# Mutating a nanobody against a Ferroglobus SirA family protein

Target, a SirA family protein from Ferroglobus (possibly a single domain of it): MEADKILDLSGEVCPVTAIKTRAEFNKLREGETLKVVFTSKKSAESVAAEFRKNLVKAYVDGNKYVLILKR

Starting nanobody, numbered sequentially along the chain: QVQLVESGGGLVQAGDSLRLSCAASGLLFSLYDLGWFRQAPGREREFVASIDYNGGKKYGTDSVKGRFAISRDNAKNTMYLQMNSLKPEDTAVYYCAAGIDLGETDTADYWGQGTQVTVSS

This is the structural model for those sequences.
């Protein structure tokens, strides 16, 4: 699934994943989507919990975990 | 690719129990609300039960609540429906469903193909 912007956090863990996601999410215009890619399932779940209200999808892509967030 | 696969259906006698399973793949299962819906021939699909990502449960009718129990096992990416004291009126195709914000209507993001439950008198 494509999104308006992509943030690749492969190799990162909390709290860096949350910090970077907040920074990129805050740059979105209303209605824009951000695809966030993780290699840590735990980090993906933690970020998804923080952004629950804006979460559109959460899926597995090979060895990676993907969230789609919408502003 | 996201898949939901139901199993555990079959033909049973009134008063029997069955346990349905819904195995999920391709999604971050712990983040999804999950539900069971059923459809009997000539009827509209009806809500049976749901379990949200926090484990909160809802049931479609008081009769179902007293006899059916929904549960989830996030480690196994599997949802269950324990059906006790089955009645002929429970006969239907049972569908599992998943969505980020799953309601009691058929607004789910993903659906399984269904498993037949038949309860003879």
């Amino acid at each position: 699934m494509e999104a308006d912007k992509i943030l690749d956090l492969s190799g990162e863990v909390c709290p860096v994943t949350a910090i970077k996601t907040r920074a990129e999410f805050n740059k979105l215009r209303e209605g824009e989507t951000l695809k966030v890619v993780f290699t840590s399932k735990k980090s993906a779940e933690s970020v998804a919990a923080e952004f629950r209200k804006n979460l559109v999808k959460a899926y597995v892509d090979g060895n990676k975990y993907v969230l789609i967030l919408k502003r | 690719q996201v898949q939901l696969v139901e199993s555990g259906g079959g033909l049973v006698q009134a008063g029997d129990s069955l346990r349905l399973s819904c195995a999920a793949s391709g999604l971050l299962f712990s983040l999804y609300d999950l539900g069971w819906f059923r459809q009997a021939p000539g009827r509209e699909r009806e809500f049976v039960a749901s379990i949200d990502y926090n484990g909160g449960k809802k049931y479609g009718t008081d009769s179902v609540k007293g006899r059916f129990a929904i549960s989830r096992d996030n480690a196994k990416n599997t949802m269950y429906l324990q059906m006790n004291s089955l009645k002929p009126e429970d006969t239907a195709v049972y569908y599992c469903a998943a969505g980020i914000d799953l309601g009691e209507t058929d607004t789910a993001d993903y659906w399984g193909q269904g498993t037949q439950v038949t309860v003879s008198s």

All structures and outcomes here are computed predictions, and none comes from an experiment.

## Round 1: G26->T

Binder G26, in CDR1, shares a backbone-to-backbone hydrogen bond with target V60. With threonine, the modelled interaction gets weaker, and the starting design remains the parent sequence. The bond survives, so the cost may come from threonine's beta-branched side chain restricting the loop.

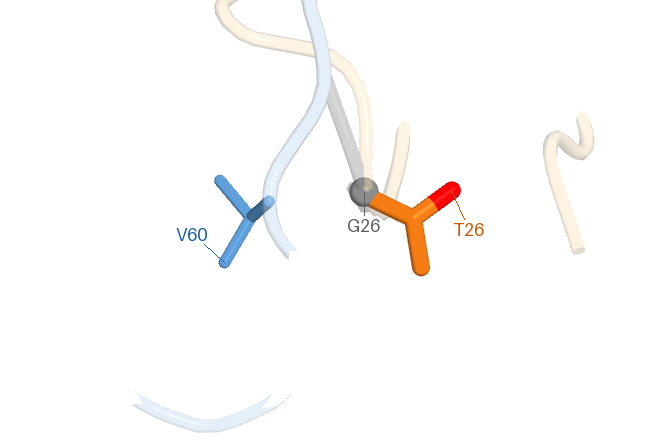
G26->T beside target V60, with the old side chain in gray, the new one in orange and target residues in blue. Here and below, any dashes link polar atoms that lie close in one sampled model; only those that persist from model to model count as bonds in the text.

## Round 2: G26->Y

The same glycine, bonded to target V60, becomes tyrosine. The mutation is predicted to be harmless, though no improvement, and G26 stays. The backbone bond persists. Tyrosine is larger than threonine, which suggests that branching near the backbone matters more here than bulk.

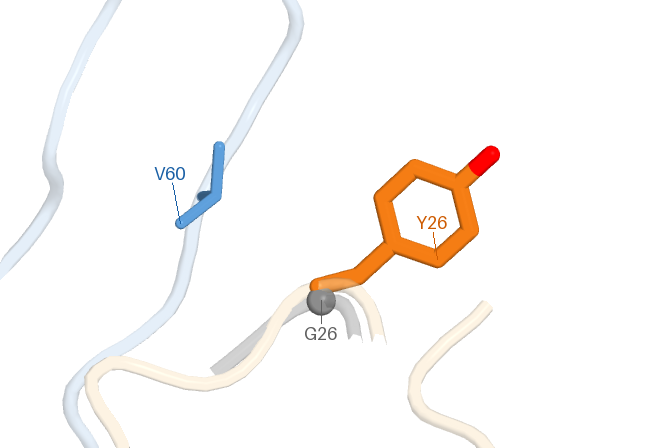
G26->Y beside target V60.

## Round 3: L27->P

Proline replaces CDR1 residue L27, which only grazes target A58, Y59 and V60. The modelled interaction gets much weaker, and leucine is retained.

P27 rests against target V60 and Y65 in a shifted pose. Binder G26 loses its bond to V60, while binder L28 loses its backbone bond to target A58 and its contact with target K41. Proline's rigid ring probably prevents CDR1 from pairing with the target strand.

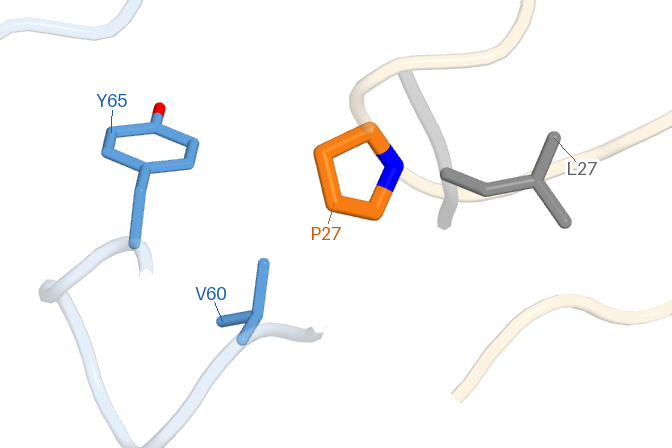
L27->P with target V60 and Y65, the old binder superimposed on the new pose.

## Round 4: D33->L

D33 in CDR1, in marginal contact with target R52, becomes leucine. This is predicted to be harmful and is dropped. Leucine makes equally little contact, so the contacts offer no explanation, although losing a negative charge near arginine may contribute.

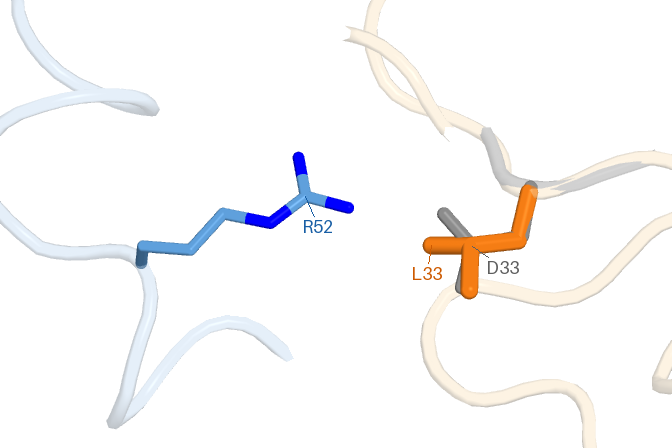
D33->L near target R52.

## Round 5: D101->R

Arginine replaces D101, a CDR3 residue with no lasting target contact. The modelled interaction gets stronger, and D101->R enters the parent sequence.

R101 hydrogen-bonds to the backbone of target R52, K53 and L55, where a helix gives way to a loop. Binder I100 also gains contact with target K57. Helix ends often expose carbonyl oxygens, and arginine's reach and hydrogen-bond donors probably suit this spot as aspartate cannot.

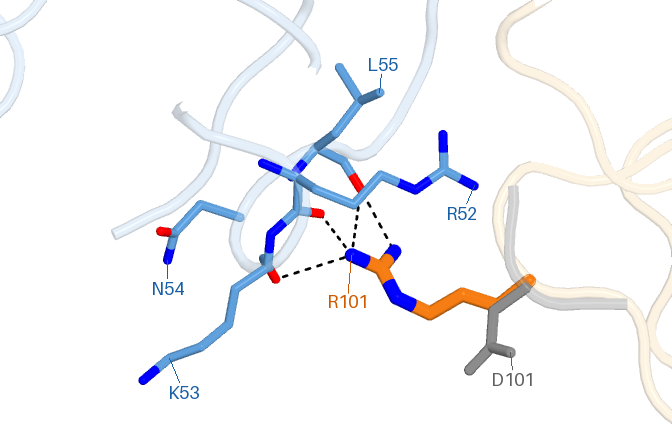
D101->R with target R52, K53, N54 and L55.

## Round 6: L28->I

CDR1 residue L28 lies against target K41, A58 and Y65, and its backbone bonds to that of A58. Changing it to isoleucine is predicted to be helpful, so the parent sequence now carries L28->I/D101->R.

I28 keeps the bond and the contacts with A58 and Y65, but trades K41 for target Y59. Isoleucine favors extended backbones and may fit better against this strand and its aromatic side chains.

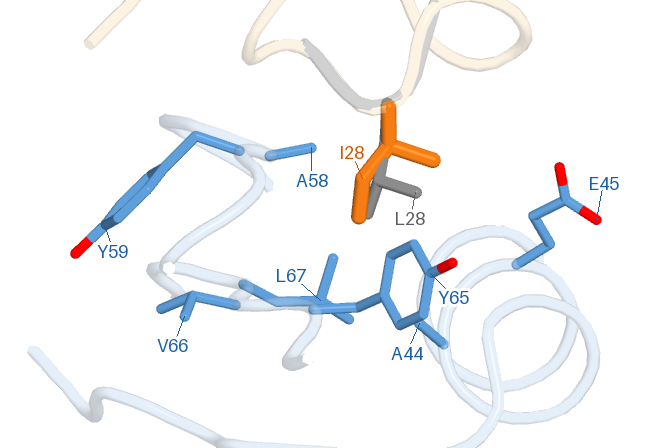
L28->I among target residues including A58, Y59 and Y65.

## Round 7: Y53->T

Binder Y53, in CDR2, leans against target R52 and is changed to threonine. The modelled interaction stays about the same, and the parent sequence keeps tyrosine. T53 hardly reaches R52, suggesting that the ring's contact contributes little.

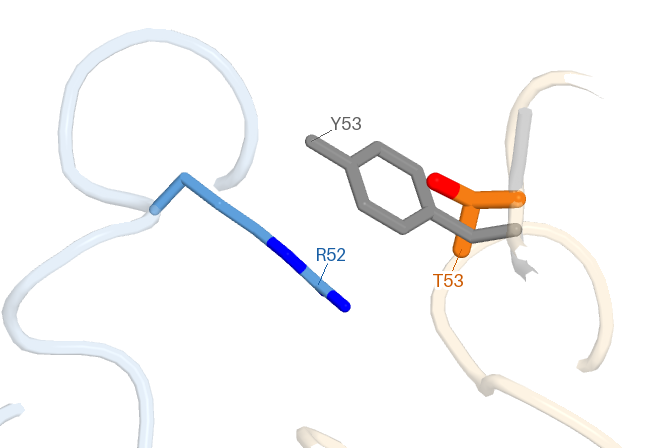
Y53->T near target R52.

## Round 8: Y53->H

Histidine now replaces the tyrosine lying against target R52. The prediction is neutral, and the mutation is not kept. H53 preserves the contact and adds a hydrogen bond to R52, which may merely replace one with water.

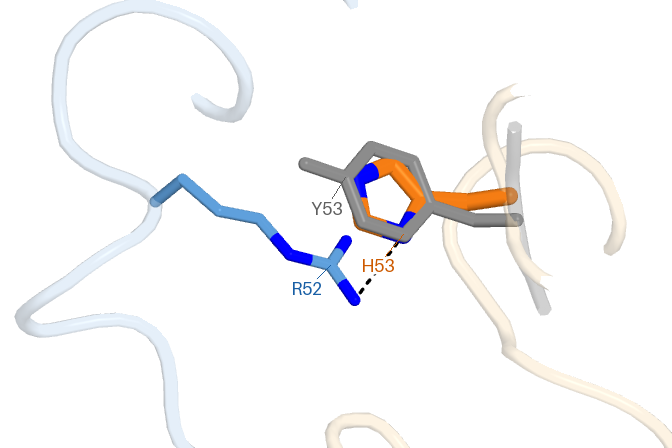
Y53->H near target R52.

## Round 9: K58->R

Binder K58, in CDR2, has no consistent target contact and becomes arginine. Predicted to be harmless but no better, the swap is left out. R58 keeps the charge and likewise stays off the target, which probably accounts for the result.

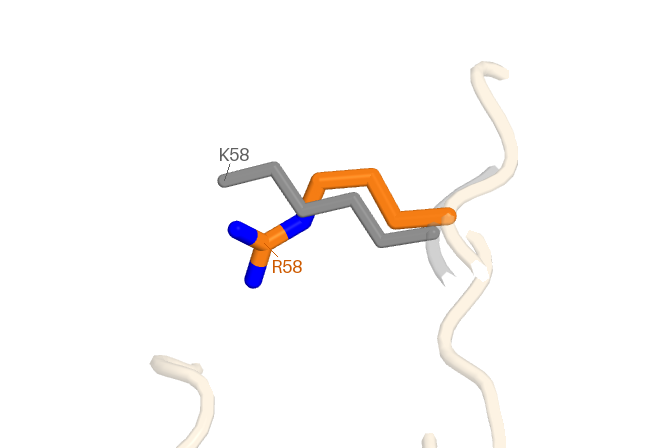
K58->R, with no target residue near enough to draw.

## Round 10: L31->I

L31 in CDR1 nestles against target A48 and A58, and its backbone hydrogen-bonds to target R52. Isoleucine here is predicted to be very harmful, so L31 stays.

I31 retains those contacts, but binder R101 loses its bond to target K53 and sits near the like charge of R52. The altered branching may disturb how CDR1 and CDR3 fit together on the target.

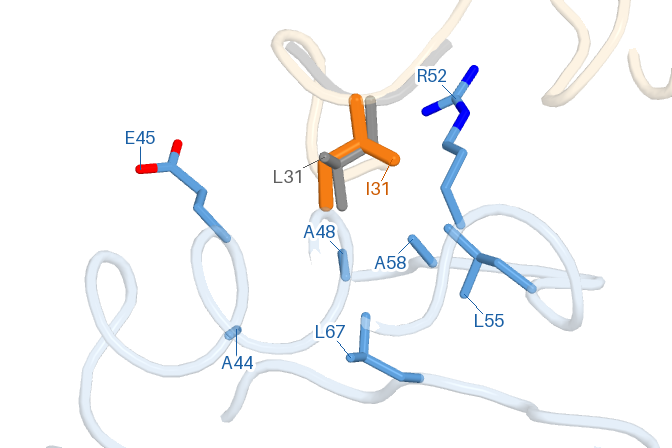
L31->I among target residues including A48, R52 and A58.

## Round 11: D109->Y

Tyrosine replaces CDR3 residue D109, which just brushes target V56. The modelled interaction weakens, leaving the parent sequence unchanged.

Y109 finds no stable partner on the target. Binder A108 gains a backbone bond with V56, but binder R101 comes close to the positive charge of target R52. That repulsion, perhaps worsened by removing an acidic residue, may outweigh the new bond.

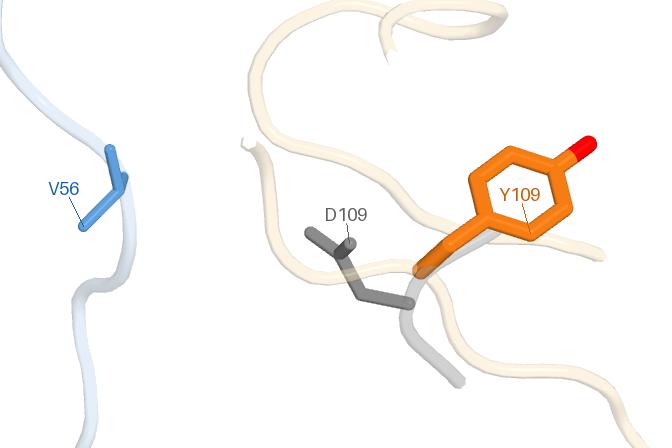
D109->Y near target V56.

## Round 12: L31->P

Binder L31, which contacts target A48 and A58 and bonds to target R52, becomes proline. The mutation is predicted to be harmful and is discarded.

P31 keeps the A48 contact and the backbone bond but exchanges A58 for target L55. Binder R101 again approaches the charge of R52. Proline may be too short to bridge helix and strand as leucine does.

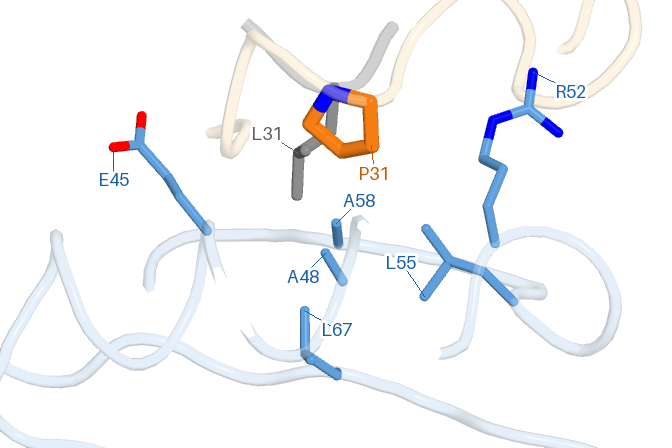
L31->P among target residues including A48, R52, L55 and A58.

## Round 13: L27->W

Tryptophan takes the place of binder L27, which lightly touches target A58, Y59 and V60. The result is a much weaker modelled interaction, and L27 remains.

W27 settles against Y59, a contact that does not explain the loss. Given the proline result, this position may help shape CDR1 in a way that tolerates neither rigidity nor great bulk.

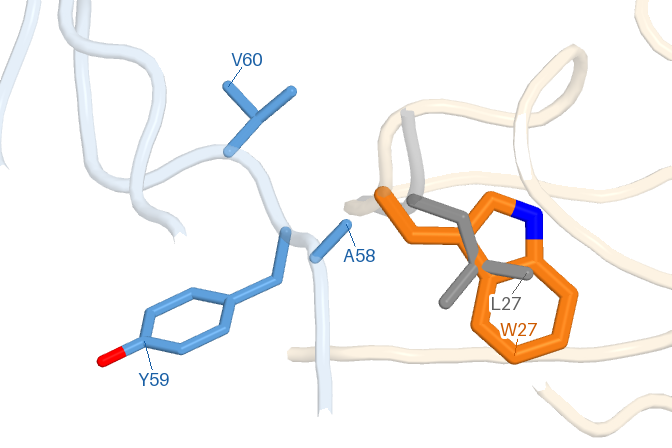
L27->W with target A58, Y59 and V60.

## Round 14: G26->S

Binder G26, backbone-bonded to target V60, becomes serine. Predicted binding is essentially unchanged, and glycine is kept. S26 holds the same bond. Serine is threonine without the methyl branch, which supports branching as the likely trouble in round 1.

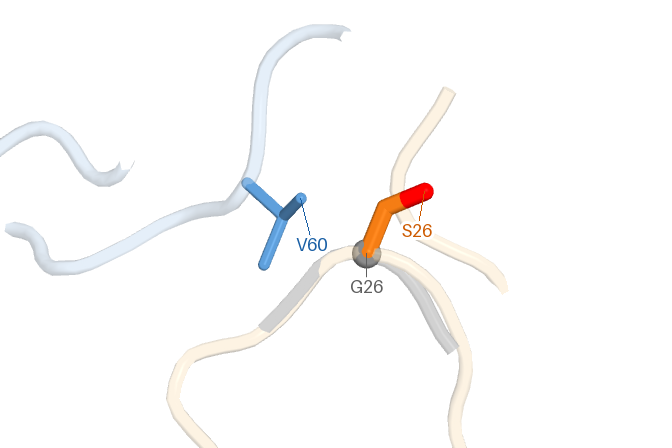
G26->S beside target V60.

## Round 15: L31->W

Binder L31, set against target A48 and A58 and bonded to target R52, becomes tryptophan. The modelled interaction gets far weaker, so the parent sequence stands.

W31 lies along the target helix at E45, A48, A49 and R52, giving up the A58 contact and the backbone bond. Binder S30 loses its hydrogen bond to E45, and binder R101 nears the charge of R52. The ring is probably too large for leucine's niche.

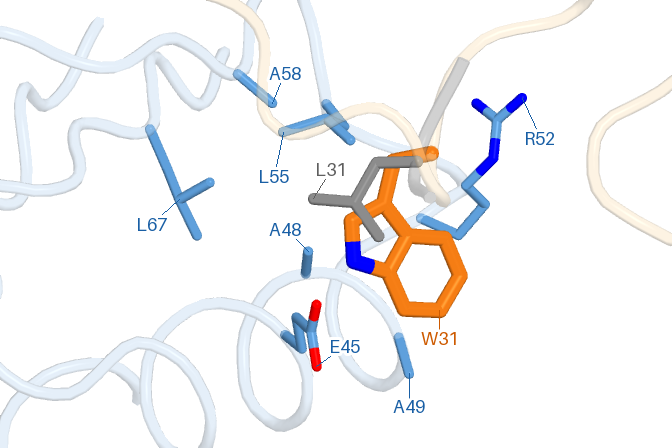
L31->W among target residues including E45, A48, A49 and R52.

## Round 16: I100->M

CDR3 residue I100 touches target L55 and K57 and bonds through its backbone to target R52. Methionine is predicted to be harmless without helping, and is not adopted. M100 keeps these contacts and adds target V56, a gain that its greater flexibility may offset.

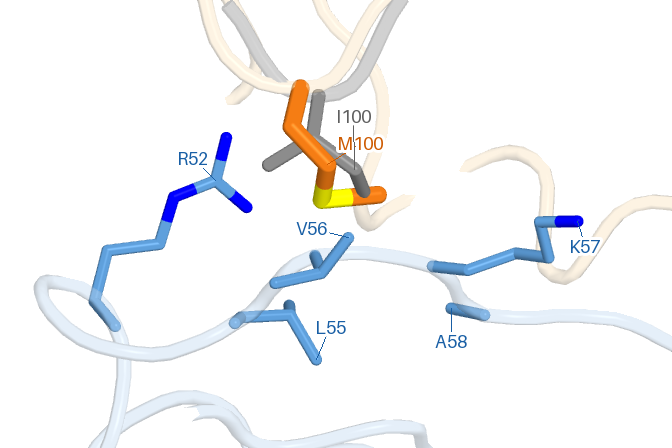
I100->M with target R52, L55, V56, K57 and A58.

## The resulting design

The best design carries L28->I/D101->R. Its modelled interaction is stronger than that of the start, and its interface is predicted with confidence.

Final sequence: QVQLVESGGGLVQAGDSLRLSCAASGLIFSLYDLGWFRQAPGREREFVASIDYNGGKKYGTDSVKGRFAISRDNAKNTMYLQMNSLKPEDTAVYYCAAGIRLGETDTADYWGQGTQVTVSS

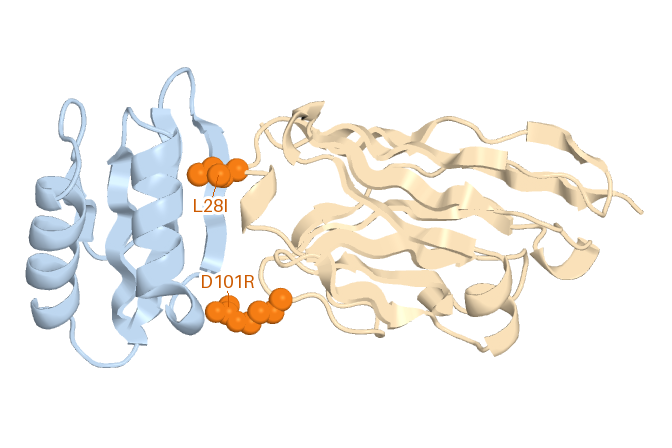
The final complex, with the target in pale blue, the binder in pale orange and the side chains from L28->I/D101->R as orange spheres.

## What this target wants from a binder

The predictions favor a CDR1 that pairs with the target strand, with backbone bonds from binder 26 to target V60 and from binder 28 to target A58. Position 26 accepts glycine, serine or tyrosine, and 28 prefers isoleucine to leucine. At 31, leucine spans target A48 and A58 and outperforms every replacement tried. Binder S30 bonds to target E45 and binder Y32 to the A58 backbone, though neither is tested by mutation.

In CDR3, the predictions favor arginine at 101, bonding to the backbone at the end of the target helix, beside a hydrophobic isoleucine or methionine at 100. CDR2 positions 53 and 58 are indifferent to the changes tried.

The models argue most strongly against proline or tryptophan at binder 27 and isoleucine or tryptophan at 31. They also disfavor proline at 31, threonine at 26, and the hydrophobic replacements tried for binder D33 and D109. A residue with little target contact is not necessarily free to change, and an added contact does not ensure stronger predicted binding.